Client: What does this starting minibinder rest against? The target is a family 4 glycosyltransferase from Methanobacteriaceae, possibly just one domain.

Target: MKSDLGLENRLTFGYIGADSKWQGVDNLIETGRRIDDDDLQFLYVGFSRNTVRSHNELYLPRVPFDEVKYYYGACDVLVLPRPPHKSAEVAAPTKFAEYAAMGRPILTTDVGDAADLVRKYECGIVVDDNRPENLLRGIETFKSLPEDELVRMGENARRMAEEEFSMEKMKQDLKNVIESLGV

Starting binder: MSEEEEKEERKRELREKFERFEKRFQQFFGFLKMEDDDDEYIEGLDREFNLFMRILRLIVEQFLEILEE

Modelled complex:
Amino acid sequence: MKSDLGLENRLTFGYIGADSKWQGVDNLIETGRRIDDDDLQFLYVGFSRNTVRSHNELYLPRVPFDEVKYYYGACDVLVLPRPPHKSAEVAAPTKFAEYAAMGRPILTTDVGDAADLVRKYECGIVVDDNRPENLLRGIETFKSLPEDELVRMGENARRMAEEEFSMEKMKQDLKNVIESLGV
Amino acid sequence: MSEEEEKEERKRELREKFERFEKRFQQFFGFLKMEDDDDEYIEGLDREFNLFMRILRLIVEQFLEILEE
């Protein structure tokens, strides 16, 4: 997985998805470019036109759906670098659930329910916002963690996905909507 | 409390509950996509779910308009 992409021996931070405004990926890209550390690298999948490789960055275009799990598996930490805005709070709930289901630690900004859940389940690190200095602080914190702590965070993320993103909770919220309609 | 205030409160509650359901649906589907091995089926279902959610939102907006009457 990592070796096929040339990513072995380095802590890999991943972002998989579109580069829409409310995802804040440009700030993550800027953060990565400030890092002069050969042990850290960044994988970006889904918005580049072509495959681009540079010193600590690998960009891949949009990939077939059946390959998405492969690229999630190449990441050690998955990043939600959303800006502090109400529109970002509701953006891409599917991506957060995908991240958690893959059982990887999550680096998130303090935006919306994702931050609350990451704190509750201890499945990653929450930073104040997506300014490069704050994202960098989160990245350096992950770098300082022992491997068994990263594994534990990933297991917590998987448990969160199983508990919070269940059919039963979805059904309950639908029931609440139906009851509000007076039927 | 006025009749208009009660009406706006019911509208706000319905909109909030629908937004919560919409978010929960997307989270559940995000989880399902990573669990299911039939990627072609899931990809087709993703397109169908997006259409379904757009239609459901239109229906809820019609209910909100009825509450304004």

Consultant: All structures and binding effects here are computed, not measured, and may be mistaken. The binder has two helices joined by a loop. Its first helix makes most of the contacts: F21, F25 and F28 gather around target M170, R24 pairs with target D173, and M34 lies against target Y72, E98, A101 and M102. The second helix touches target F65, D66 and L181. This design is our initial reference.

Client: How does a mutant with binder substitutions K17R, Q27R, M34I and E43M stack up against it?

Consultant: Far behind in predicted binding. Originally, K17 hydrogen bonds to target S180, Q27 rests on target P93 and F165, and E43 on target F65. The mutant has no reliable placement, so I cannot trace new contacts or blame one substitution.

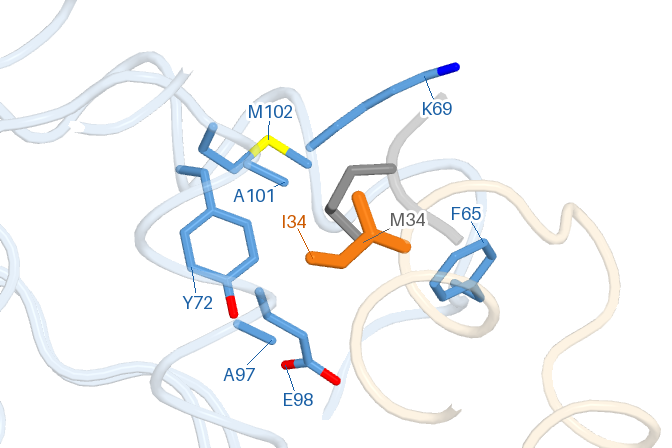
M34I near target Y72, E98, A101 and M102, with the old side chain gray, the new one orange and target residues blue. Throughout, dashed lines are the polar contacts of just the one model drawn; a bond that most other predictions lack is treated as absent in the text.

Client: Does M34N alone retain less affinity than the reference?

Consultant: Yes, far less is predicted, and its position on the target becomes uncertain. Methionine covers a largely nonpolar patch around target Y72, A101 and M102, which a short, polar asparagine probably suits poorly.

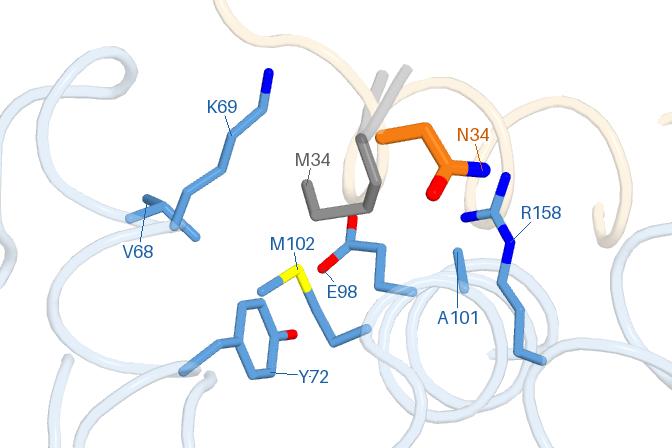
M34N, superimposed on the reference pose, near target Y72, A101 and M102.

Client: Does combining K17N, Q27R, M34I and E35V improve or worsen binding?

Consultant: It improves predicted binding and becomes the reference. N17 keeps the hydrogen bond to target S180 and adds one to the N176 backbone. R27 extends onto target F96 and A97 and forms a salt bridge with D113. I34 occupies methionine's patch, while V35 gives up a salt bridge to target R158. No substitution earns individual credit. Q27R and M34I also appear in the first mutant, so their companions evidently matter.

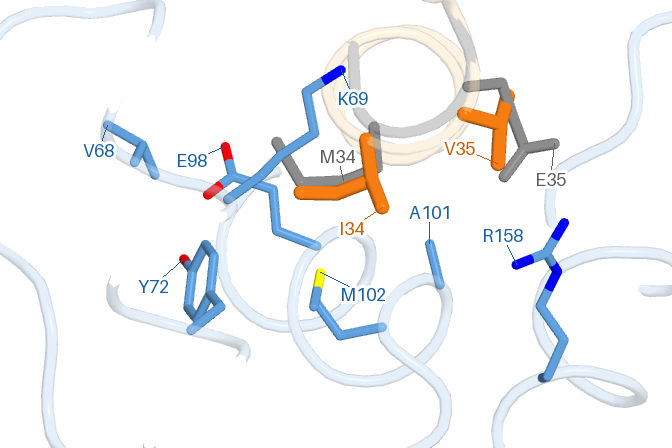
M34I and E35V near target Y72, A101, M102 and R158.

Client: Where does R20L, K33E, D37Y and I42S stand against this new reference?

Consultant: Far behind, by prediction, with no dependable pose. Binder K33 pairs with target E98, so glutamate there could replace attraction with repulsion. But R20's contact with target D173 and I42's with F65 are also at stake, leaving the cause open. D37 has no steady partner.

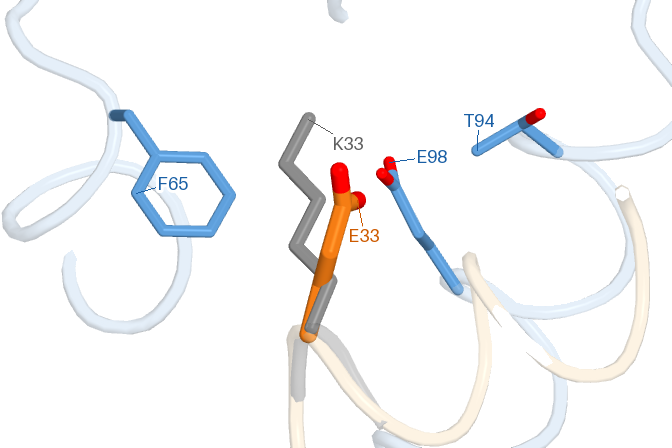
K33E near target F65, T94 and E98.

Client: Does N17L lose affinity?

Consultant: Yes, the predicted loss is large, and no clear binding mode emerges. Leucine is about the size of asparagine, but its side chain cannot hydrogen bond to target N176 or S180. That suggests this site needs a polar partner.

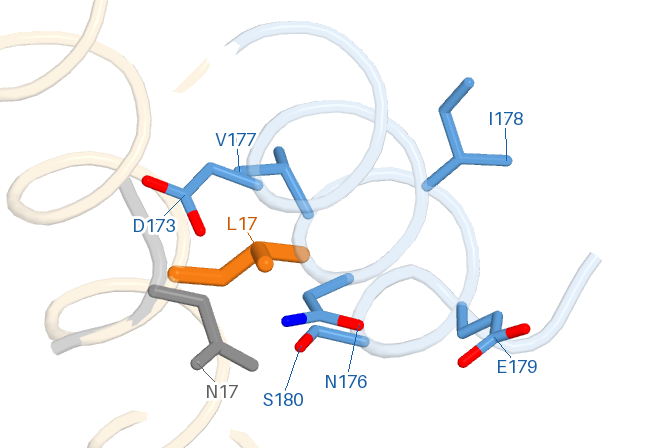
N17L, overlaid on the reference pose, near target N176, V177 and S180.

Client: Do R10M, R24G, R27W and I34M together help or hurt?

Consultant: They hurt predicted binding. G24 loses arginine's salt bridges to target E164 and D173, and M10 loses a hydrogen bond to the L181 backbone. W27 reaches target L117 but cannot pair ionically with D113, while M34 covers the familiar patch. I suspect R24G, since glycine also destabilizes helices, but it is not isolated.

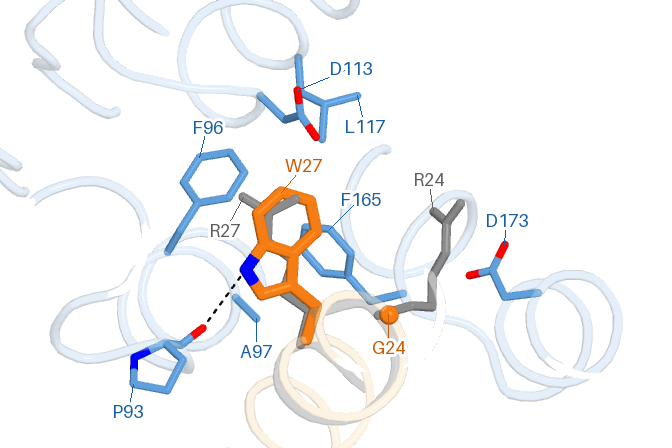
R27W and R24G near target F96, D113, F165 and D173.

Client: How does the mutant with L14A, F21I, R24P and E43R compare?

Consultant: It falls behind in the predictions. A14 leaves target S180 and L181, and I21 only grazes the surface around L174 and V177 that phenylalanine covers. P24 loses the salt bridges and may distort the helix. R43 gains a salt bridge to target D66, apparently too little to compensate.

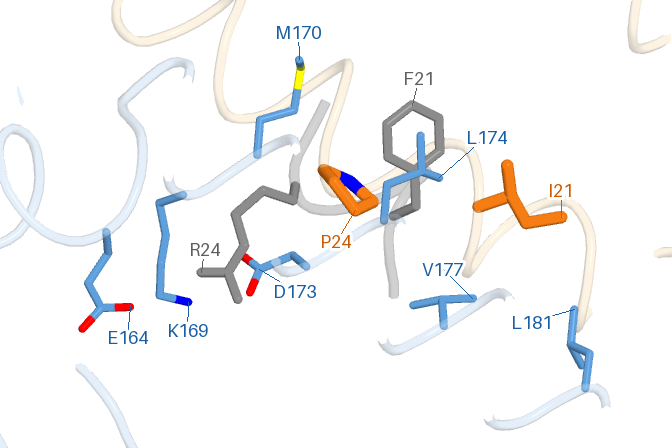
R24P and F21I near target M170, D173, L174 and V177.

Client: Does R24E by itself retain less affinity?

Consultant: Yes, much less is expected, with no trustworthy pose. Arginine pairs with target E164 and D173, despite nearby K169. Glutamate probably faces repulsion from those acids, and it cannot donate arginine's hydrogen bond to the E164 backbone.

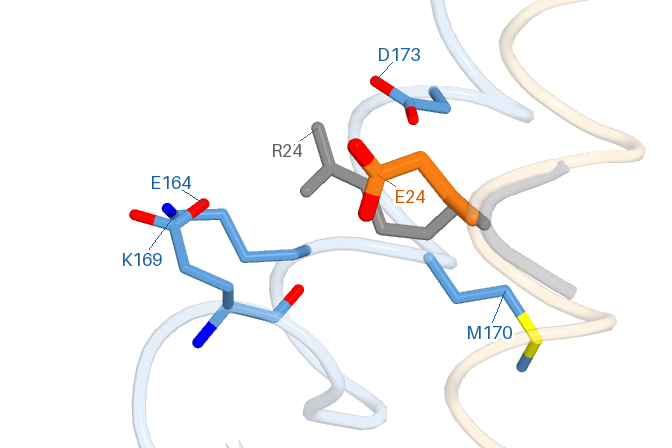
R24E, placed on the reference pose, near target E164, K169 and D173.

Client: Is binding better or worse with R10M, Q26M, F28Y and I42V?

Consultant: Neither; the prediction is about neutral, so the reference stays. Y28 keeps an aromatic ring against target F165, S166, M167 and M170. M26 adds target T94 to its P93 contact, and V42 still meets F65. M10 again loses the bond to target L181, which suggests that bond is dispensable.

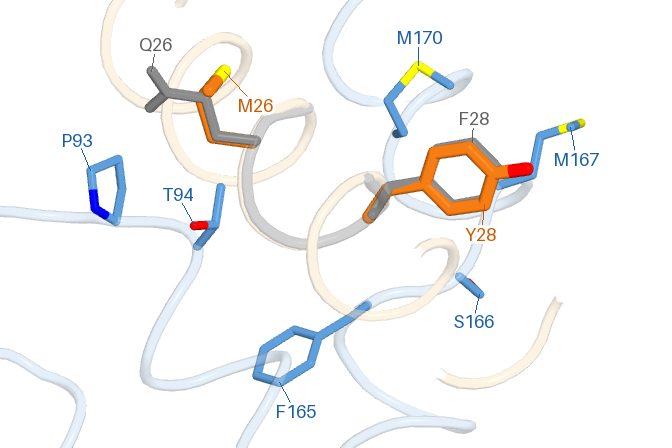
F28Y and Q26M near target P93, T94, M167 and M170.

Client: How does R27M stack up?

Consultant: Roughly level in modelled binding, and it is not kept. Methionine loses the salt bridge to target D113 and the contacts with F96 and A97, but stays on P93 and F165. Binder F31 also picks up target F165. A long, uncharged side chain seems sufficient here.

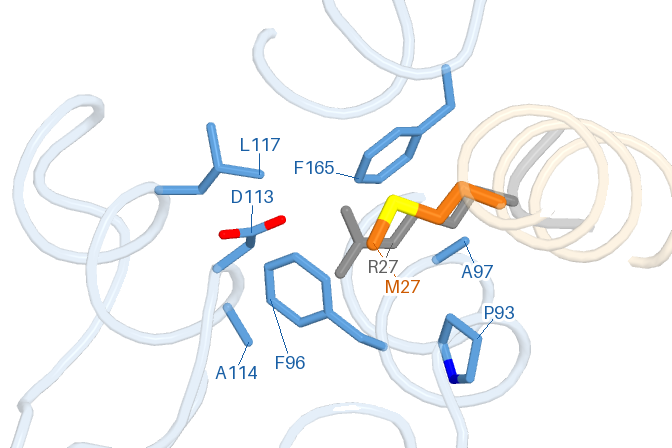
R27M near target P93, D113 and F165.

Client: Does F21R give up affinity?

Consultant: Yes, a great deal by prediction, and its placement is unresolved. Phenylalanine lies across target M170, D173, L174 and V177. Although D173 offers a possible ionic partner, the rest is hydrophobic, so burying a charge there is probably costly.

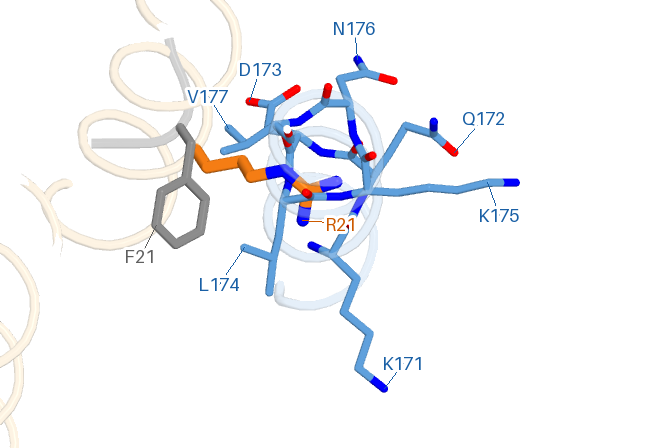
F21R, superimposed on the reference pose, near target D173, L174 and V177.

Client: Do R10K, L14E, F25M and D37R improve or worsen binding?

Consultant: They worsen it sharply in the predictions. E14 loses leucine's contact with target L181, K10 loses the backbone bond there, and binder N17 loses its hydrogen bonds. M25 still meets target M170, and R37 finds no steady partner. Putting a charge beside L181 at position 14 may unsettle this end, though the combination prevents a firm assignment.

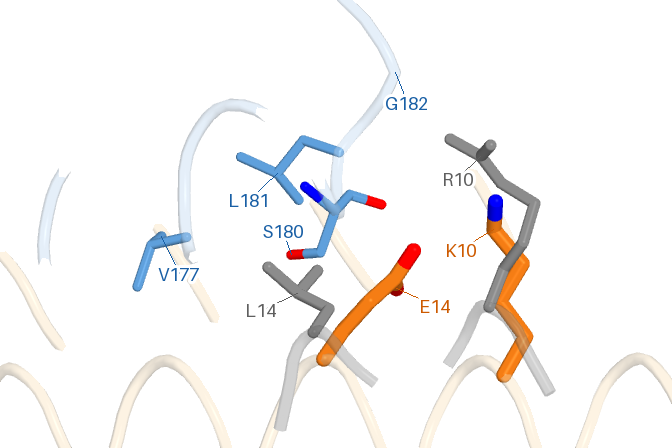
L14E and R10K near target V177, S180 and L181.

Client: Where does F63R stand against the reference?

Consultant: Far ahead in predicted binding, and it becomes the reference. Like phenylalanine, arginine lies against target L181, but it also hydrogen bonds to that residue's backbone, plausibly capping the end of the target helix. Binder F52 now meets target L174, I59 meets L181, and E13 meets S180, suggesting that the binder seats more fully.

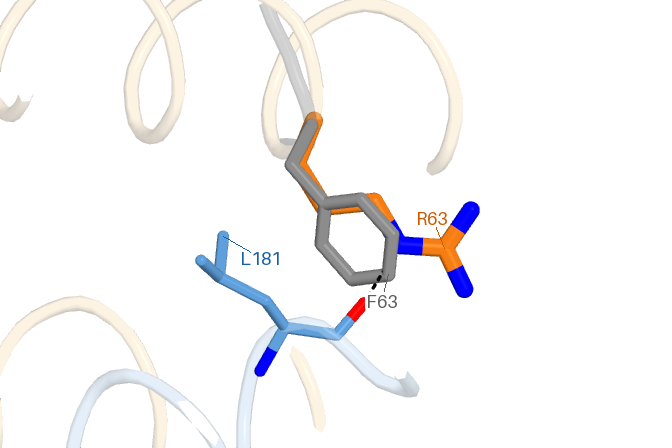
F63R beside target L181.

Client: Does the mutant with L14V, R24Y, Q26M and F28L retain less affinity?

Consultant: Yes, far less is predicted, and no convincing pose appears. Tyrosine cannot form R24's salt bridge to target D173, leucine removes the ring lying against M167 and M170, and valine shortens the reach toward L181. Any could contribute. Q26M is less suspect, having appeared in a neutral mutant.

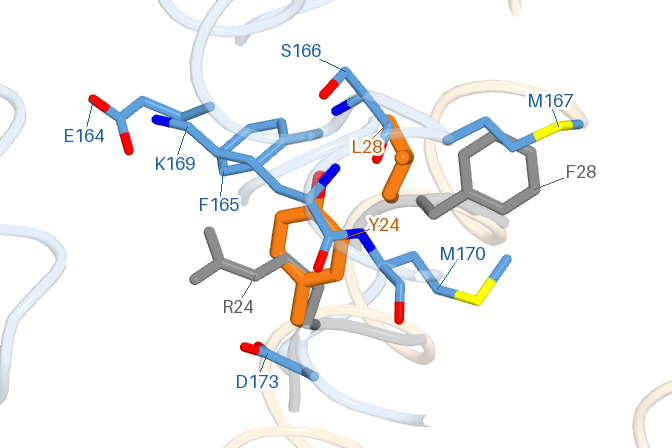
R24Y and F28L, overlaid on the reference pose, near target M167, M170 and D173.

Client: Do R27M, D39L, E43R and I66E help or hurt?

Consultant: Neither, as modelled, so the reference stands. M27 again trades away the bridge to target D113 while keeping P93 and F165. L39 removes both a like-charge encounter with target D66 and a salt bridge to K69, which may offset each other. R43 stays on target F65, and position 66 of the binder makes no steady contact either way.

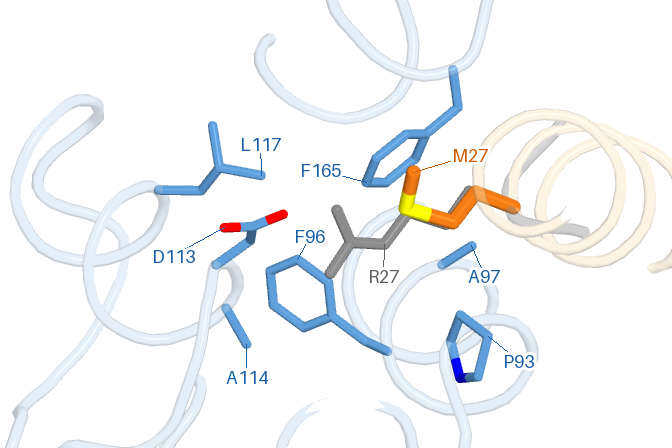
R27M near target P93, A97, D113 and F165.

Client: How does L14G, K23E, I34V and R63A compare?

Consultant: Its predicted binding is far behind. G14 loses target L181, E23 turns a salt bridge with D113 into a meeting of like charges, and V34 no longer reaches Y72. A63 still touches target L181 but lacks the hydrogen bond. Each is a plausible cost, and their shares cannot be separated.

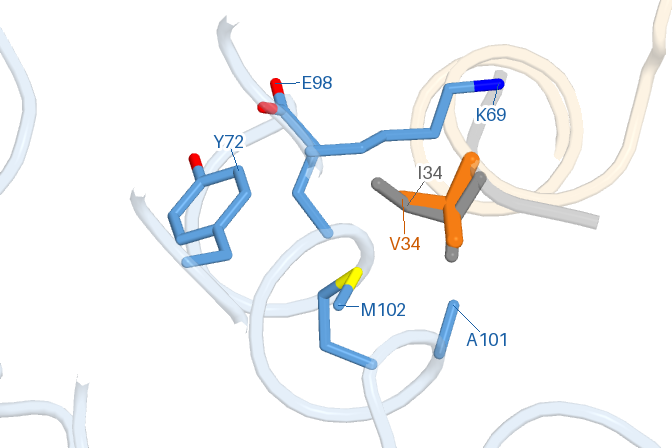
I34V near target Y72, E98, A101 and M102.

Client: Does D37P retain less affinity?

Consultant: No, about the same is predicted, and it is not carried forward. This loop aspartate only brushes target K69, and proline has no steady contact, so there seems little to lose.

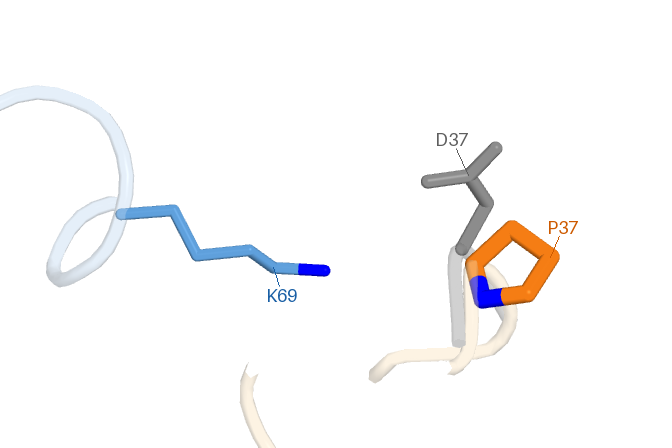
D37P near target K69.

Client: Do E13D, R27A, F52N and R63E improve or worsen binding?

Consultant: They worsen predicted binding greatly. E63 remains against target L181 but cannot donate the hydrogen bond, N52 leaves L174, and D13 scarcely reaches S180. A27 loses target F96, A97 and D113. Since R27M tolerates losing that salt bridge, I suspect the changes at 52 and 63, though alanine's small size could matter too.

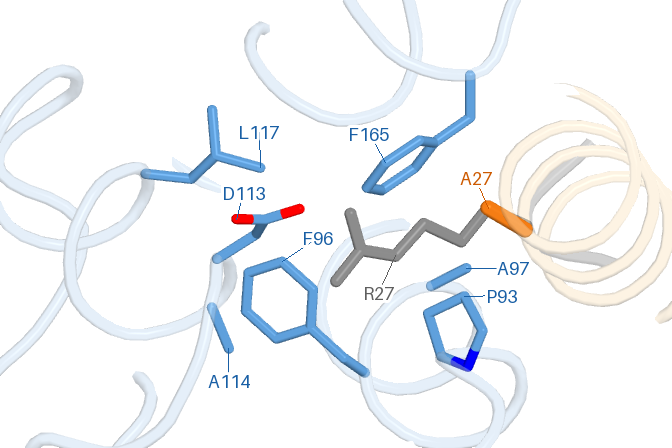
R27A near target P93, F96, D113 and F165.

Client: Which design comes out best overall?

Consultant: The one carrying K17N, Q27R, M34I, E35V and F63R. Its predicted binding is far better than the start's, with a confidently modelled interface.

Final binder: MSEEEEKEERKRELRENFERFEKRFQRFFGFLKIVDDDDEYIEGLDREFNLFMRILRLIVEQRLEILEE

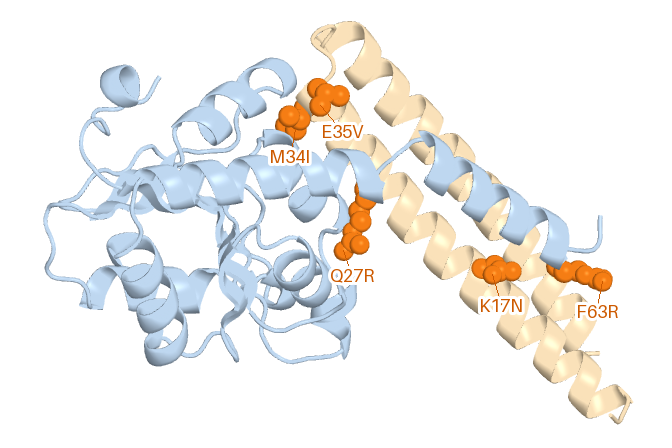
The final complex, with the target pale blue, the binder pale orange and side chains that differ from the start as orange spheres.

Client: What does this target want from a binder?

Consultant: The predictions favor hydrophobic packing flanked by well-placed polar groups. Keep phenylalanine at binder position 21, against target M170, L174 and V177, and a sizeable nonpolar residue at 34, against Y72, A101 and M102. Around them, they favor asparagine at 17 for target N176 and S180, arginine at 24 for D173 and the E164 backbone, and arginine at 63 for the L181 backbone.

Evidence from combined substitutions more tentatively supports leucine at binder position 14, aromatic rings at 28 and 52, and lysines at 23 and 33 facing target D113 and E98. Position 27 accepts arginine or methionine, and loop position 37 tolerates proline. Avoid a charge at 21, a short polar residue at 34, a purely hydrophobic one at 17, and acids facing the target's acids, most clearly at 24.